Scientist: The target is molybdopterin-guanine dinucleotide biosynthesis protein B from Clostridioides difficile. Its sequence is: MLLLDSFMKGHNFMYNILSVVSYSGVGKTTLIEGIIKELNKKGYRVGVIKHTCHDFDMDEEGKDTYKHRKSGARKVCIISDKRVAYIEELKEKNPLYKMIQLYEDMDLIIIEGYKNYRFKRLEVTRKGKYEDILY

The starting design is a 92-residue minibinder: EERVRIERIGPRRILITAPNFEDAIRVLVILLFLLRRIDRRRRRRRRELVNLKVQVGDDGIIRLFVDIDDEDDFDLLLEILKAVADPFEIID

Here is the predicted structure of the unmutated complex.
């Protein structure tokens, strides 16, 4: 059963999603930052999901949560008065629909990447450079 | 002082030309929420594809291309954009 496809059909109208795609170096990050700032001025809540095909770590070597994960913890969470940070080591599942559900209280969800999904799409290009469709 | 310009350039295609990045962002945000309201009002079951392309020019001009598959949604969007003259200069 393709749970992600079924979930997306049932929830695309419930969530306001914008997929932003571009070739590297054309201004995607600057555009996304601008959108977020403008929406915040208007009192809207904005969430961001970024897909990367590269390994990453948002934690730092030497931190307790980093050490917990390196010891085998699959999930760690840091909570303070003002923010929460959550990291999960994935083994098998595509987490996209789960992550979208966590953003249900957002007025707009910006997804950076995931070119193969049928979300409302914003393509960013530079004149005279990669003017063809990105996918 | 230059303004945002709106121009129909195809059967279901609009070109919005902004003189700078800040104006482009303001127009884009307006467009995103207007398109959201149009979709929700029509209660469509089939996914409608709305493609937005932002082209950054070497001259600092930002061009937004809006493609809308549904003719009624396109006509409605265009009529609303033409009615909002204050921040826009409409070019037929």
């Amino acid at each position: 059963m393709l749970l992600l496809d079924s979930f997306m059909k049932g929830h695309n109208f419930m969530y306001n999603i914008l997929s932003v795609v571009s070739y590297s170096g054309v201004g995607k990050t600057t555009l996304i930052e601008g959108i977020i700032k403008e929406l915040n001025k208007k009192g809207y809540r904005v969430g961001v999901i970024k897909h990367t095909c590269h390994d990453f770590d948002m934690d730092e070597e030497g931190k307790d949560t980093y050490k917990h994960r390196k010891s085998g913890a699959r999930k760690v969470c840091i909570i303070s008065d003002k923010r929460v940070a959550y990291i999960e080591e994935l083994k098998e599942k595509n987490p996209l629909y789960k992550m979208i559900q966590l953003y249900e209280d957002m007025d707009l969800i910006i997804i950076e990447g995931y070119k193969n999904y049928r979300f409302k799409r914003l393509e960013v290009t530079r004149k005279g450079k990669y003017e063809d469709i990105l996918y | 002082e230059e303004r945002v310009r709106i121009e129909r350039i195809g059967p279901r295609r609009i070109l919005i030309t902004a003189p700078n990045f800040e104006d482009a962002i303001r127009v884009l945000v307006i467009l995103l929420f207007l398109l959201r309201r149009i979709d929700r009002r029509r209660r469509r079951r089939r996914r409608e594809l709305v493609n937005l392309k932002v082209q950054v020019g070497d001259d600092g001009i930002i061009r937004l291309f809006v493609d809308i598959d549904d003719e009624d949604d396109f006509d409605l969007l265009l009529e609303i954009l033409k009615a909002v003259a204050d921040p826009f200069e409409i070019i037929d």

What site does it occupy?

Colleague: Its first helix lies against a largely hydrophobic target surface that includes Leu31, Ile35 and Leu39. Its third strand pairs, backbone to backbone, with the target from Arg121 to Lys127. All the structures and binding effects we discuss are predictions, not experimental findings.

Scientist: In the first round, are glutamine in place of Arg37 and isoleucine in place of Leu52 expected to enhance or reduce affinity?

Colleague: They are expected to do neither, so the starting design stays. Helix position 37 has no stable target contact either way. On the pairing strand, isoleucine keeps leucine's backbone hydrogen bonds to target Arg121 and Glu123 and its contact with Leu122.

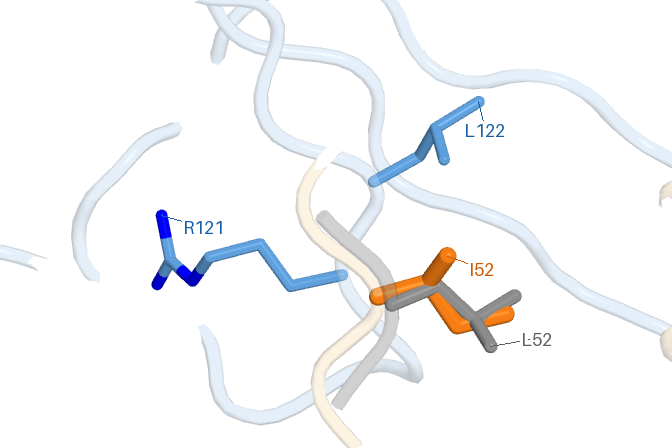
Isoleucine (new, orange) in place of Leu52 (old, gray), with target Arg121 and Leu122 in blue. The close-ups each come from a single predicted structure, whose polar contacts are dashed; the description keeps to bonds found in a majority of the models.

Scientist: Does a variant with alanine in place of Arg46 and tyrosine in place of Asp58 retain less affinity than the start?

Colleague: No, predicted affinity is about the same, and neither is kept. Both sit in loops. Alanine only grazes target Tyr15, where arginine had no steady partner, and tyrosine rests on target Arg126, which aspartate hardly reached.

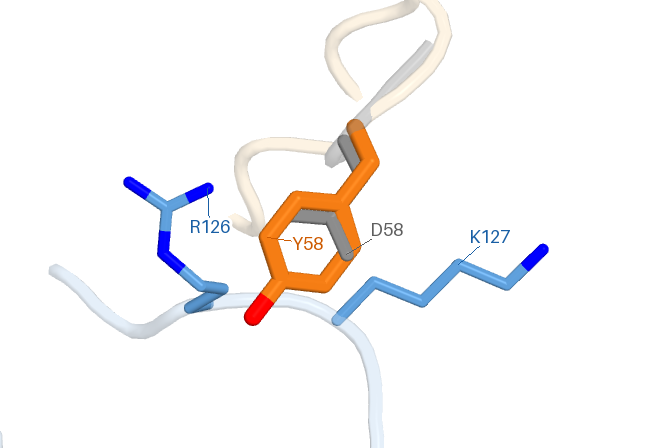
Tyrosine in place of Asp58, near target Arg126 and Lys127.

Scientist: Suppose we have aspartate in place of Arg44 and proline in place of Val54. Would the binder be poorer?

Colleague: Yes, far poorer in the prediction, so both are dropped. No reliable bound arrangement emerges. Loop residue Arg44 only brushed target Phe13, whereas Val54 touched target Leu31 and paired with Glu123 and Thr125. Proline lacks a backbone NH and plausibly breaks that pairing, though its effect isn't isolated.

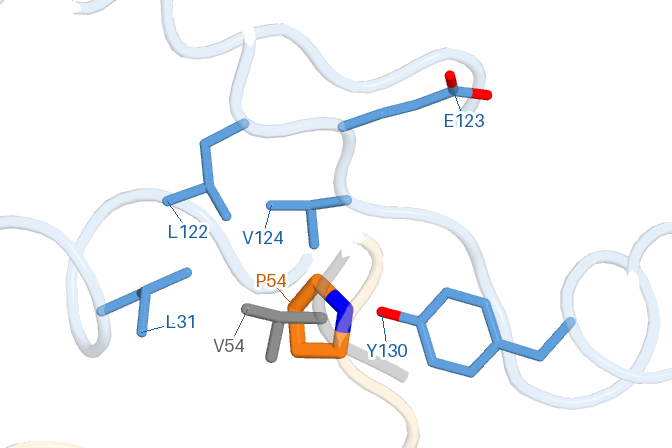
Proline in place of Val54, with target Leu31, Leu122 and Glu123.

Scientist: Should isoleucine in place of Leu52, with leucine in place of Val56, raise or lower affinity?

Colleague: It is expected to raise it, making this the best design so far. Both strand positions keep their backbone bonds. Ile52 loses contact with target Leu122, while Leu56 gains packing against target Gly27, Val124 and Arg126. Since Ile52 appeared earlier in a neutral pair, the longer reach at 56 is the likelier cause.

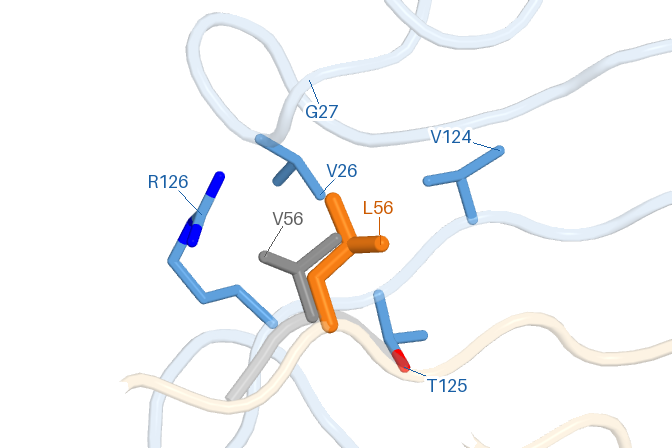
Leucine in place of Val56, beside target Gly27, Val124 and Arg126.

Scientist: Building on that, do aspartate in place of Arg36 and proline in place of Leu49 leave less affinity?

Colleague: No, more is predicted, and both carry forward. On the helix, Asp36 gives up arginine's hydrogen bonds to the target backbone but still touches target Asn16. In the loop, Pro49 settles against target Arg118 and Phe119, where leucine only skimmed Arg118. A stiffer, better-seated loop may help, but either replacement could be responsible.

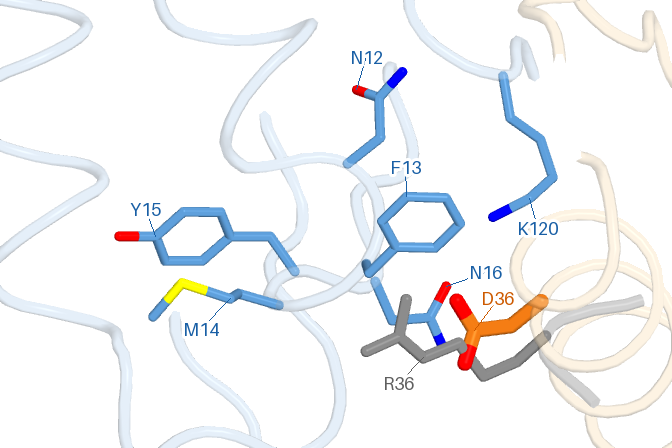
Aspartate in place of Arg36, near target Phe13, Tyr15 and Asn16.

Scientist: Suppose we put glutamate in place of Arg13, phenylalanine in place of Arg40, and asparagine in place of both Arg45 and Leu56. Would binding suffer?

Colleague: Yes, modelled binding is weaker, and none is kept. Helix position 40 loses its hold on target Phe13 and Met14. Asn56 adds hydrogen bonds to the target backbone but leaves target Val124. Positions 13 and 45 had little contact to lose, so lost packing at 40 and 56 may be the cost.

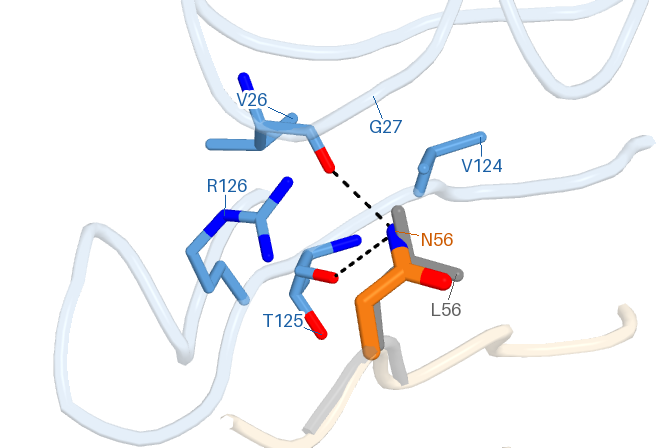
Asparagine in place of Leu56, with target Val26, Val124 and Thr125.

Scientist: Take lysine in place of Arg26, alanine in place of Val29, valine in place of Phe33 and proline in place of Arg47. Enhancing or reducing?

Colleague: Expected to be enhancing, and all four join the best design so far. On the helix, Lys26 meets target Glu38, whereas arginine sat near the similarly charged target Lys41. The smaller Ala29 and Val33 shed contacts but keep target Leu39 and Tyr44, respectively. Loop residue Pro47 trades a hydrogen bond with target Arg118 for packing on Met14.

Binder Asp36 also gains a hydrogen bond to target Tyr44, and binder Asp39 a salt bridge to target Lys120. Smaller side chains may let the helix seat better, though the credit belongs to the set.

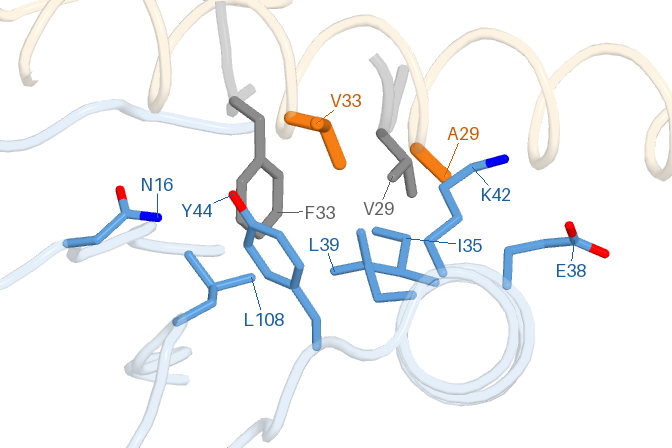
Valine in place of Phe33 and alanine in place of Val29, facing target Leu39 and Tyr44.

Scientist: With phenylalanine in place of Ile25 and lysine in place of Leu32, is less affinity retained?

Colleague: Yes, far less is predicted, so both are discarded. Phe25 meets the same stretch of target helix as isoleucine did. Lys32 hydrogen-bonds to target Asn16, but brings a charge beside the target's hydrophobic Leu18 and positive Lys120. That mismatch, or the ring's bulk, may explain why neighbouring helix contacts disappear.

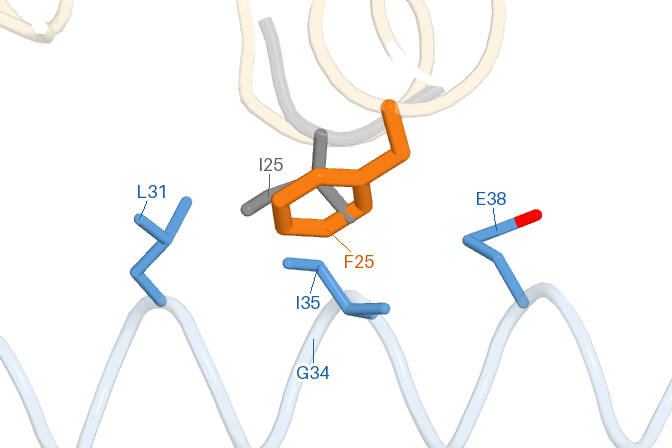
Phenylalanine in place of Ile25, against target Leu31, Gly34, Ile35 and Glu38.

Scientist: Imagine isoleucine in place of Arg13 and glutamate in place of Arg45. Would that make a poorer binder?

Colleague: No, it is predicted to be about as good, and the design stays unchanged. Position 13, on the second strand, lets go of target Tyr135, and loop position 45 loses its hydrogen bond to the backbone of target Lys9. Both contacts seem dispensable.

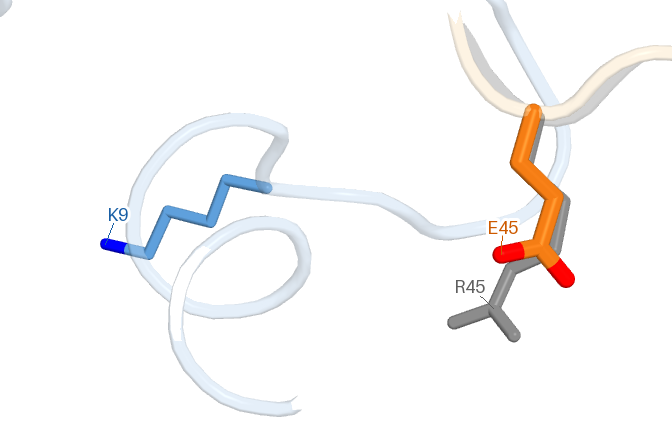
Glutamate in place of Arg45, with target Lys9.

Scientist: Is glutamate in place of both Arg46 and Gln55 expected to strengthen or weaken binding?

Colleague: Neither is expected, so they aren't adopted. Glu46 turns a like-charge encounter with target Arg118 into a salt bridge, and Glu55 adds one to its existing partner, target Lys127. Competition from water may leave such pairs little net value.

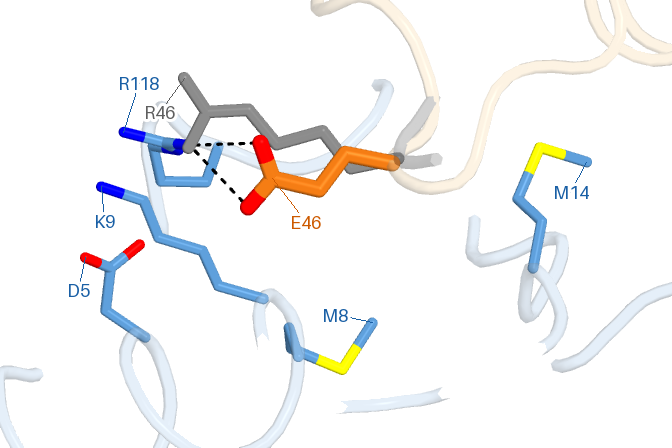
Glutamate in place of Arg46, near target Lys9 and Arg118.

Scientist: Does glutamate in place of Gln55, with phenylalanine in place of Leu56, cost affinity?

Colleague: No, computed affinity is similar, and the design stands. Here Glu55 touches target Lys127 without a salt bridge. Phe56 loses target Val26 but keeps the strand pairing and target Val124 and Arg126, apparently doing much of leucine's job.

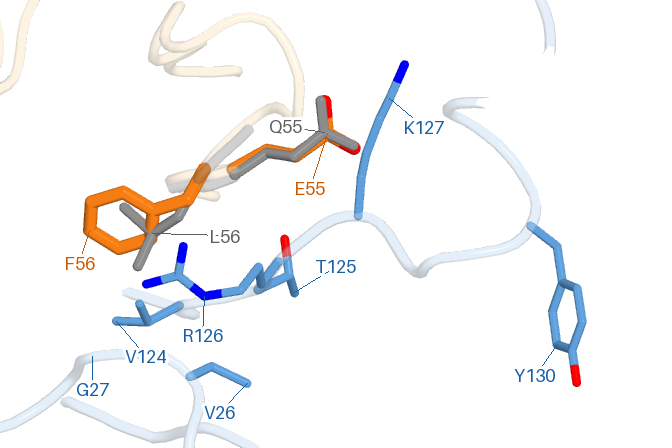
Phenylalanine in place of Leu56 and glutamate in place of Gln55, beside target Val124, Arg126 and Lys127.

Scientist: Suppose there is lysine in place of Phe21 and leucine in place of Ala29. Would it bind more poorly?

Colleague: Yes, much more poorly by prediction, and neither stays. Lys21 keeps target Thr30 but loses Leu31. Leu29 reaches beyond target Leu39 to Leu4 and Glu38. The binder shifts, and its Val33 parts from target Tyr44. Either charge at 21 or bulk at 29 could unseat the helix.

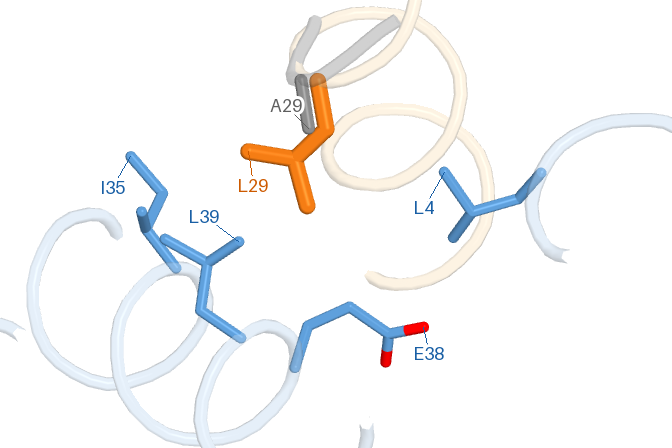
Leucine in place of Ala29, with the old binder laid onto the new pose, near target Leu4, Glu38 and Leu39.

Scientist: Would glutamate in place of Arg46 and arginine in place of Lys53 enhance affinity or reduce it?

Colleague: They are expected to do neither, and are left out. Glu46 again bridges to target Arg118 without evident benefit. On the strand, Arg53 lies against target Thr125 as lysine did, with the same charge.

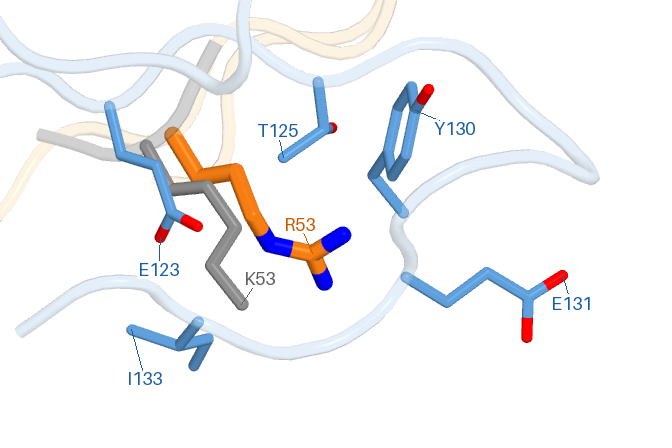
Arginine in place of Lys53, near target Glu123 and Thr125.

Scientist: Does the variant with glutamine in place of Phe21 and serine in place of Arg45 hold less affinity?

Colleague: No, about the same is predicted, so nothing changes. Gln21 only grazes target Thr30 and Leu31, where the ring was seated, and Ser45 drops the bond to target Lys9. The ring appears optional, so its loss alone is unlikely to explain the round with Lys21.

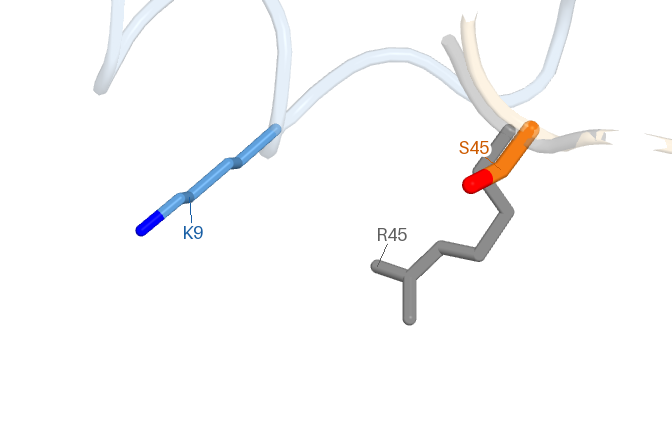
Serine in place of Arg45, with target Lys9.

Scientist: Given methionine in place of Ile25 and isoleucine in place of Arg45, would the binder be poorer?

Colleague: No, it is modelled as comparable, and neither is taken up. Met25 keeps target Leu31 and Gly34 but loses Ile35 and Glu38, while Ile45 gives up target Lys9. Binder Ala29 picks up target Glu38 and Lys42, perhaps compensating.

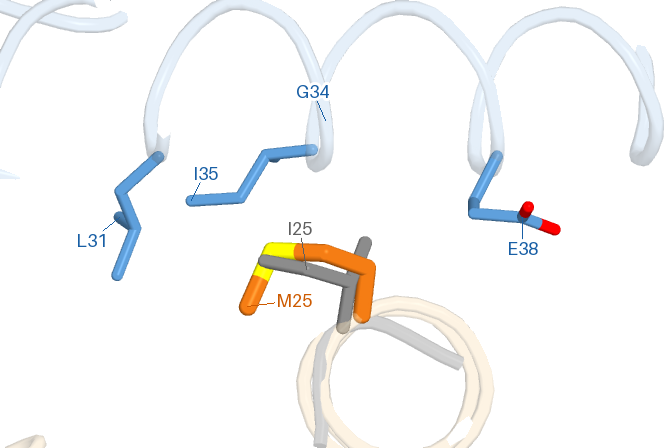
Methionine in place of Ile25, facing target Leu31, Gly34, Ile35 and Glu38.

Scientist: Are isoleucine in place of Phe21 and serine in place of Ala29 expected to help or hurt affinity?

Colleague: Neither, by prediction, so the best design so far remains. Ile21 keeps hydrophobic contact with target Leu31 while losing Thr30. Ser29 touches target Leu39 as alanine did, suggesting that a small polar group fits there too.

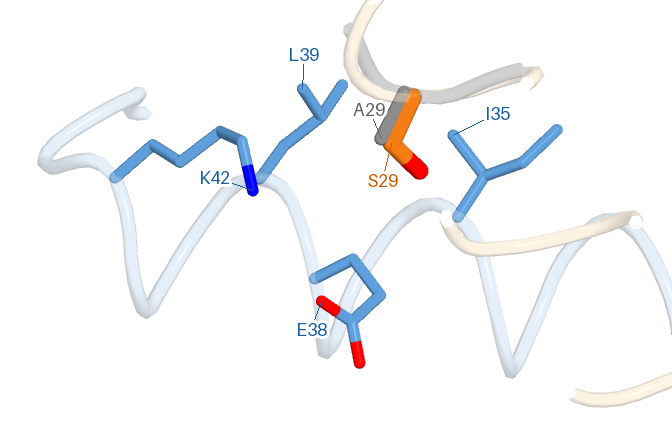
Serine in place of Ala29, near target Glu38 and Leu39.

Scientist: Do lysine in place of Ile52 and tryptophan in place of Leu56 leave less affinity?

Colleague: Yes, predicted affinity falls steeply, and both are rejected. Lys52 still touches target Leu122 but loses the backbone pairing with Arg121. Trp56 keeps its pairing and lies against target Val26, Gly27 and Arg126, but leaves Val124. Charge at a hydrophobic position, an oversized ring, or both may be responsible.

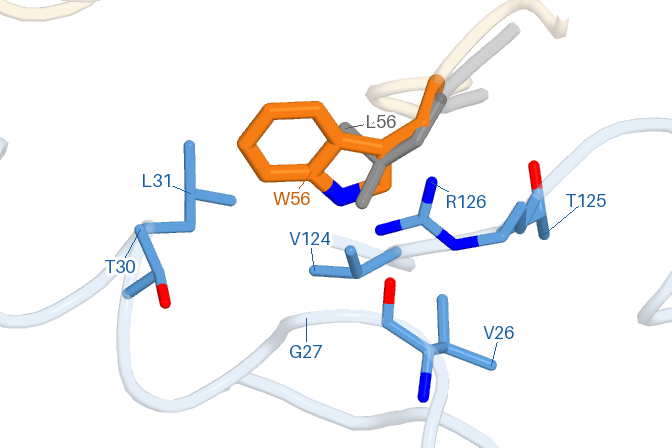
Tryptophan in place of Leu56, with target Val26, Gly27, Val124 and Arg126.

Scientist: Suppose we have asparagine in place of Leu32, glutamine in place of Val54, lysine in place of Arg63 and tryptophan in place of Phe65. A poorer binder?

Colleague: Yes, a far poorer one is predicted, and none carries forward. Asn32 leaves target Leu18 for Leu108 and Lys120. Gln54 stays paired but moves from target Leu122 to Leu31. On the fourth strand, Lys63 escapes the like charge of target Lys127, and Trp65 loses target Leu134. The polar links from binder Asp36 and Asp39 also break. Burying amides among leucines is a plausible cause, though not an isolated one.

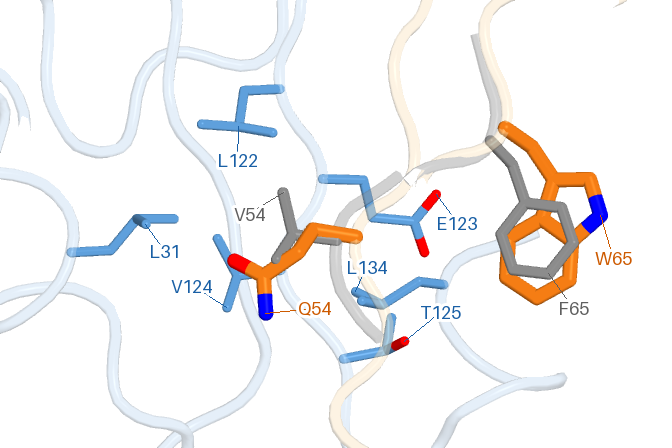
Glutamine in place of Val54 and tryptophan in place of Phe65, with target Leu31, Leu122 and Leu134.

Scientist: Should proline in place of Ile25 and phenylalanine in place of Ile52 increase or decrease affinity?

Colleague: They are expected to do neither, and aren't kept. Pro25 retains target Leu31, Gly34 and Ile35, losing Glu38. Proline often disrupts helices, but may be tolerated this near the helix's beginning. Phe52 preserves the pairing and extends its packing to target Leu18 and Arg121.

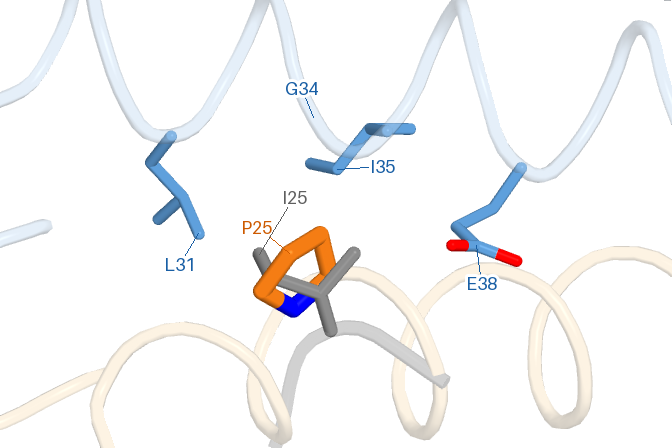
Proline in place of Ile25, against target Leu31, Gly34 and Ile35.

Scientist: Which design comes out best overall?

Colleague: The one carrying Lys26, Ala29, Val33, Asp36, Pro47, Pro49, Ile52 and Leu56. It is predicted to bind far better than the start, with a confidently modelled interface. Its sequence is: EERVRIERIGPRRILITAPNFEDAIKVLAILLVLLDRIDRRRRRRRPEPVNIKVQLGDDGIIRLFVDIDDEDDFDLLLEILKAVADPFEIID

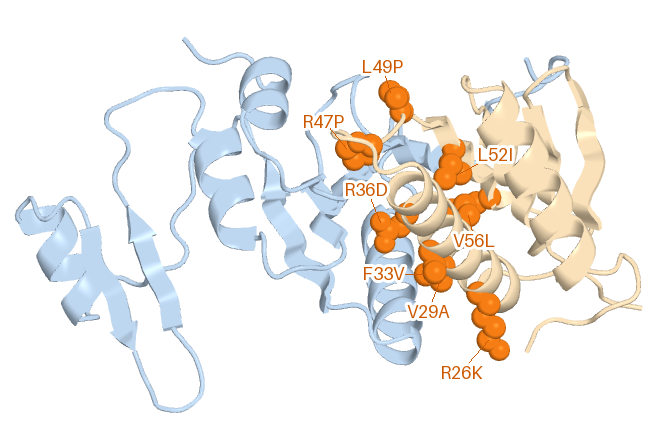
The final complex, with the target pale blue, the binder pale orange and side chains that differ from the start as orange spheres.

Scientist: What does this target want from a binder?

Colleague: The predictions favor an unbroken strand pairing along target Arg121 to Lys127, with hydrophobic binder side chains: isoleucine, leucine or phenylalanine at 52, valine at 54, and leucine or phenylalanine at 56, reaching target Val124.

On the binder helix, they favor nonpolar residues at 25, 28 and 32 against the target's leucines and Ile35, and a small one at 29. Lys26, Val33, Asp36 and the loop prolines belong to improving combinations, with Asp36 and Asp39 ending up bonded to target Tyr44 and Lys120. Binder positions 21, 25 and 45 accept several side chains, and extra salt bridges from 46 or 55 bring no predicted gain.

They argue against proline or glutamine at 54, lysine or asparagine at 32, lysine at 21 or 52, asparagine or tryptophan at 56, phenylalanine at 25 and leucine at 29. Each appears only alongside other replacements, so these warnings are inferences, but together they favor keeping the backbone paired and the hydrophobic contacts free of buried charge and excess bulk.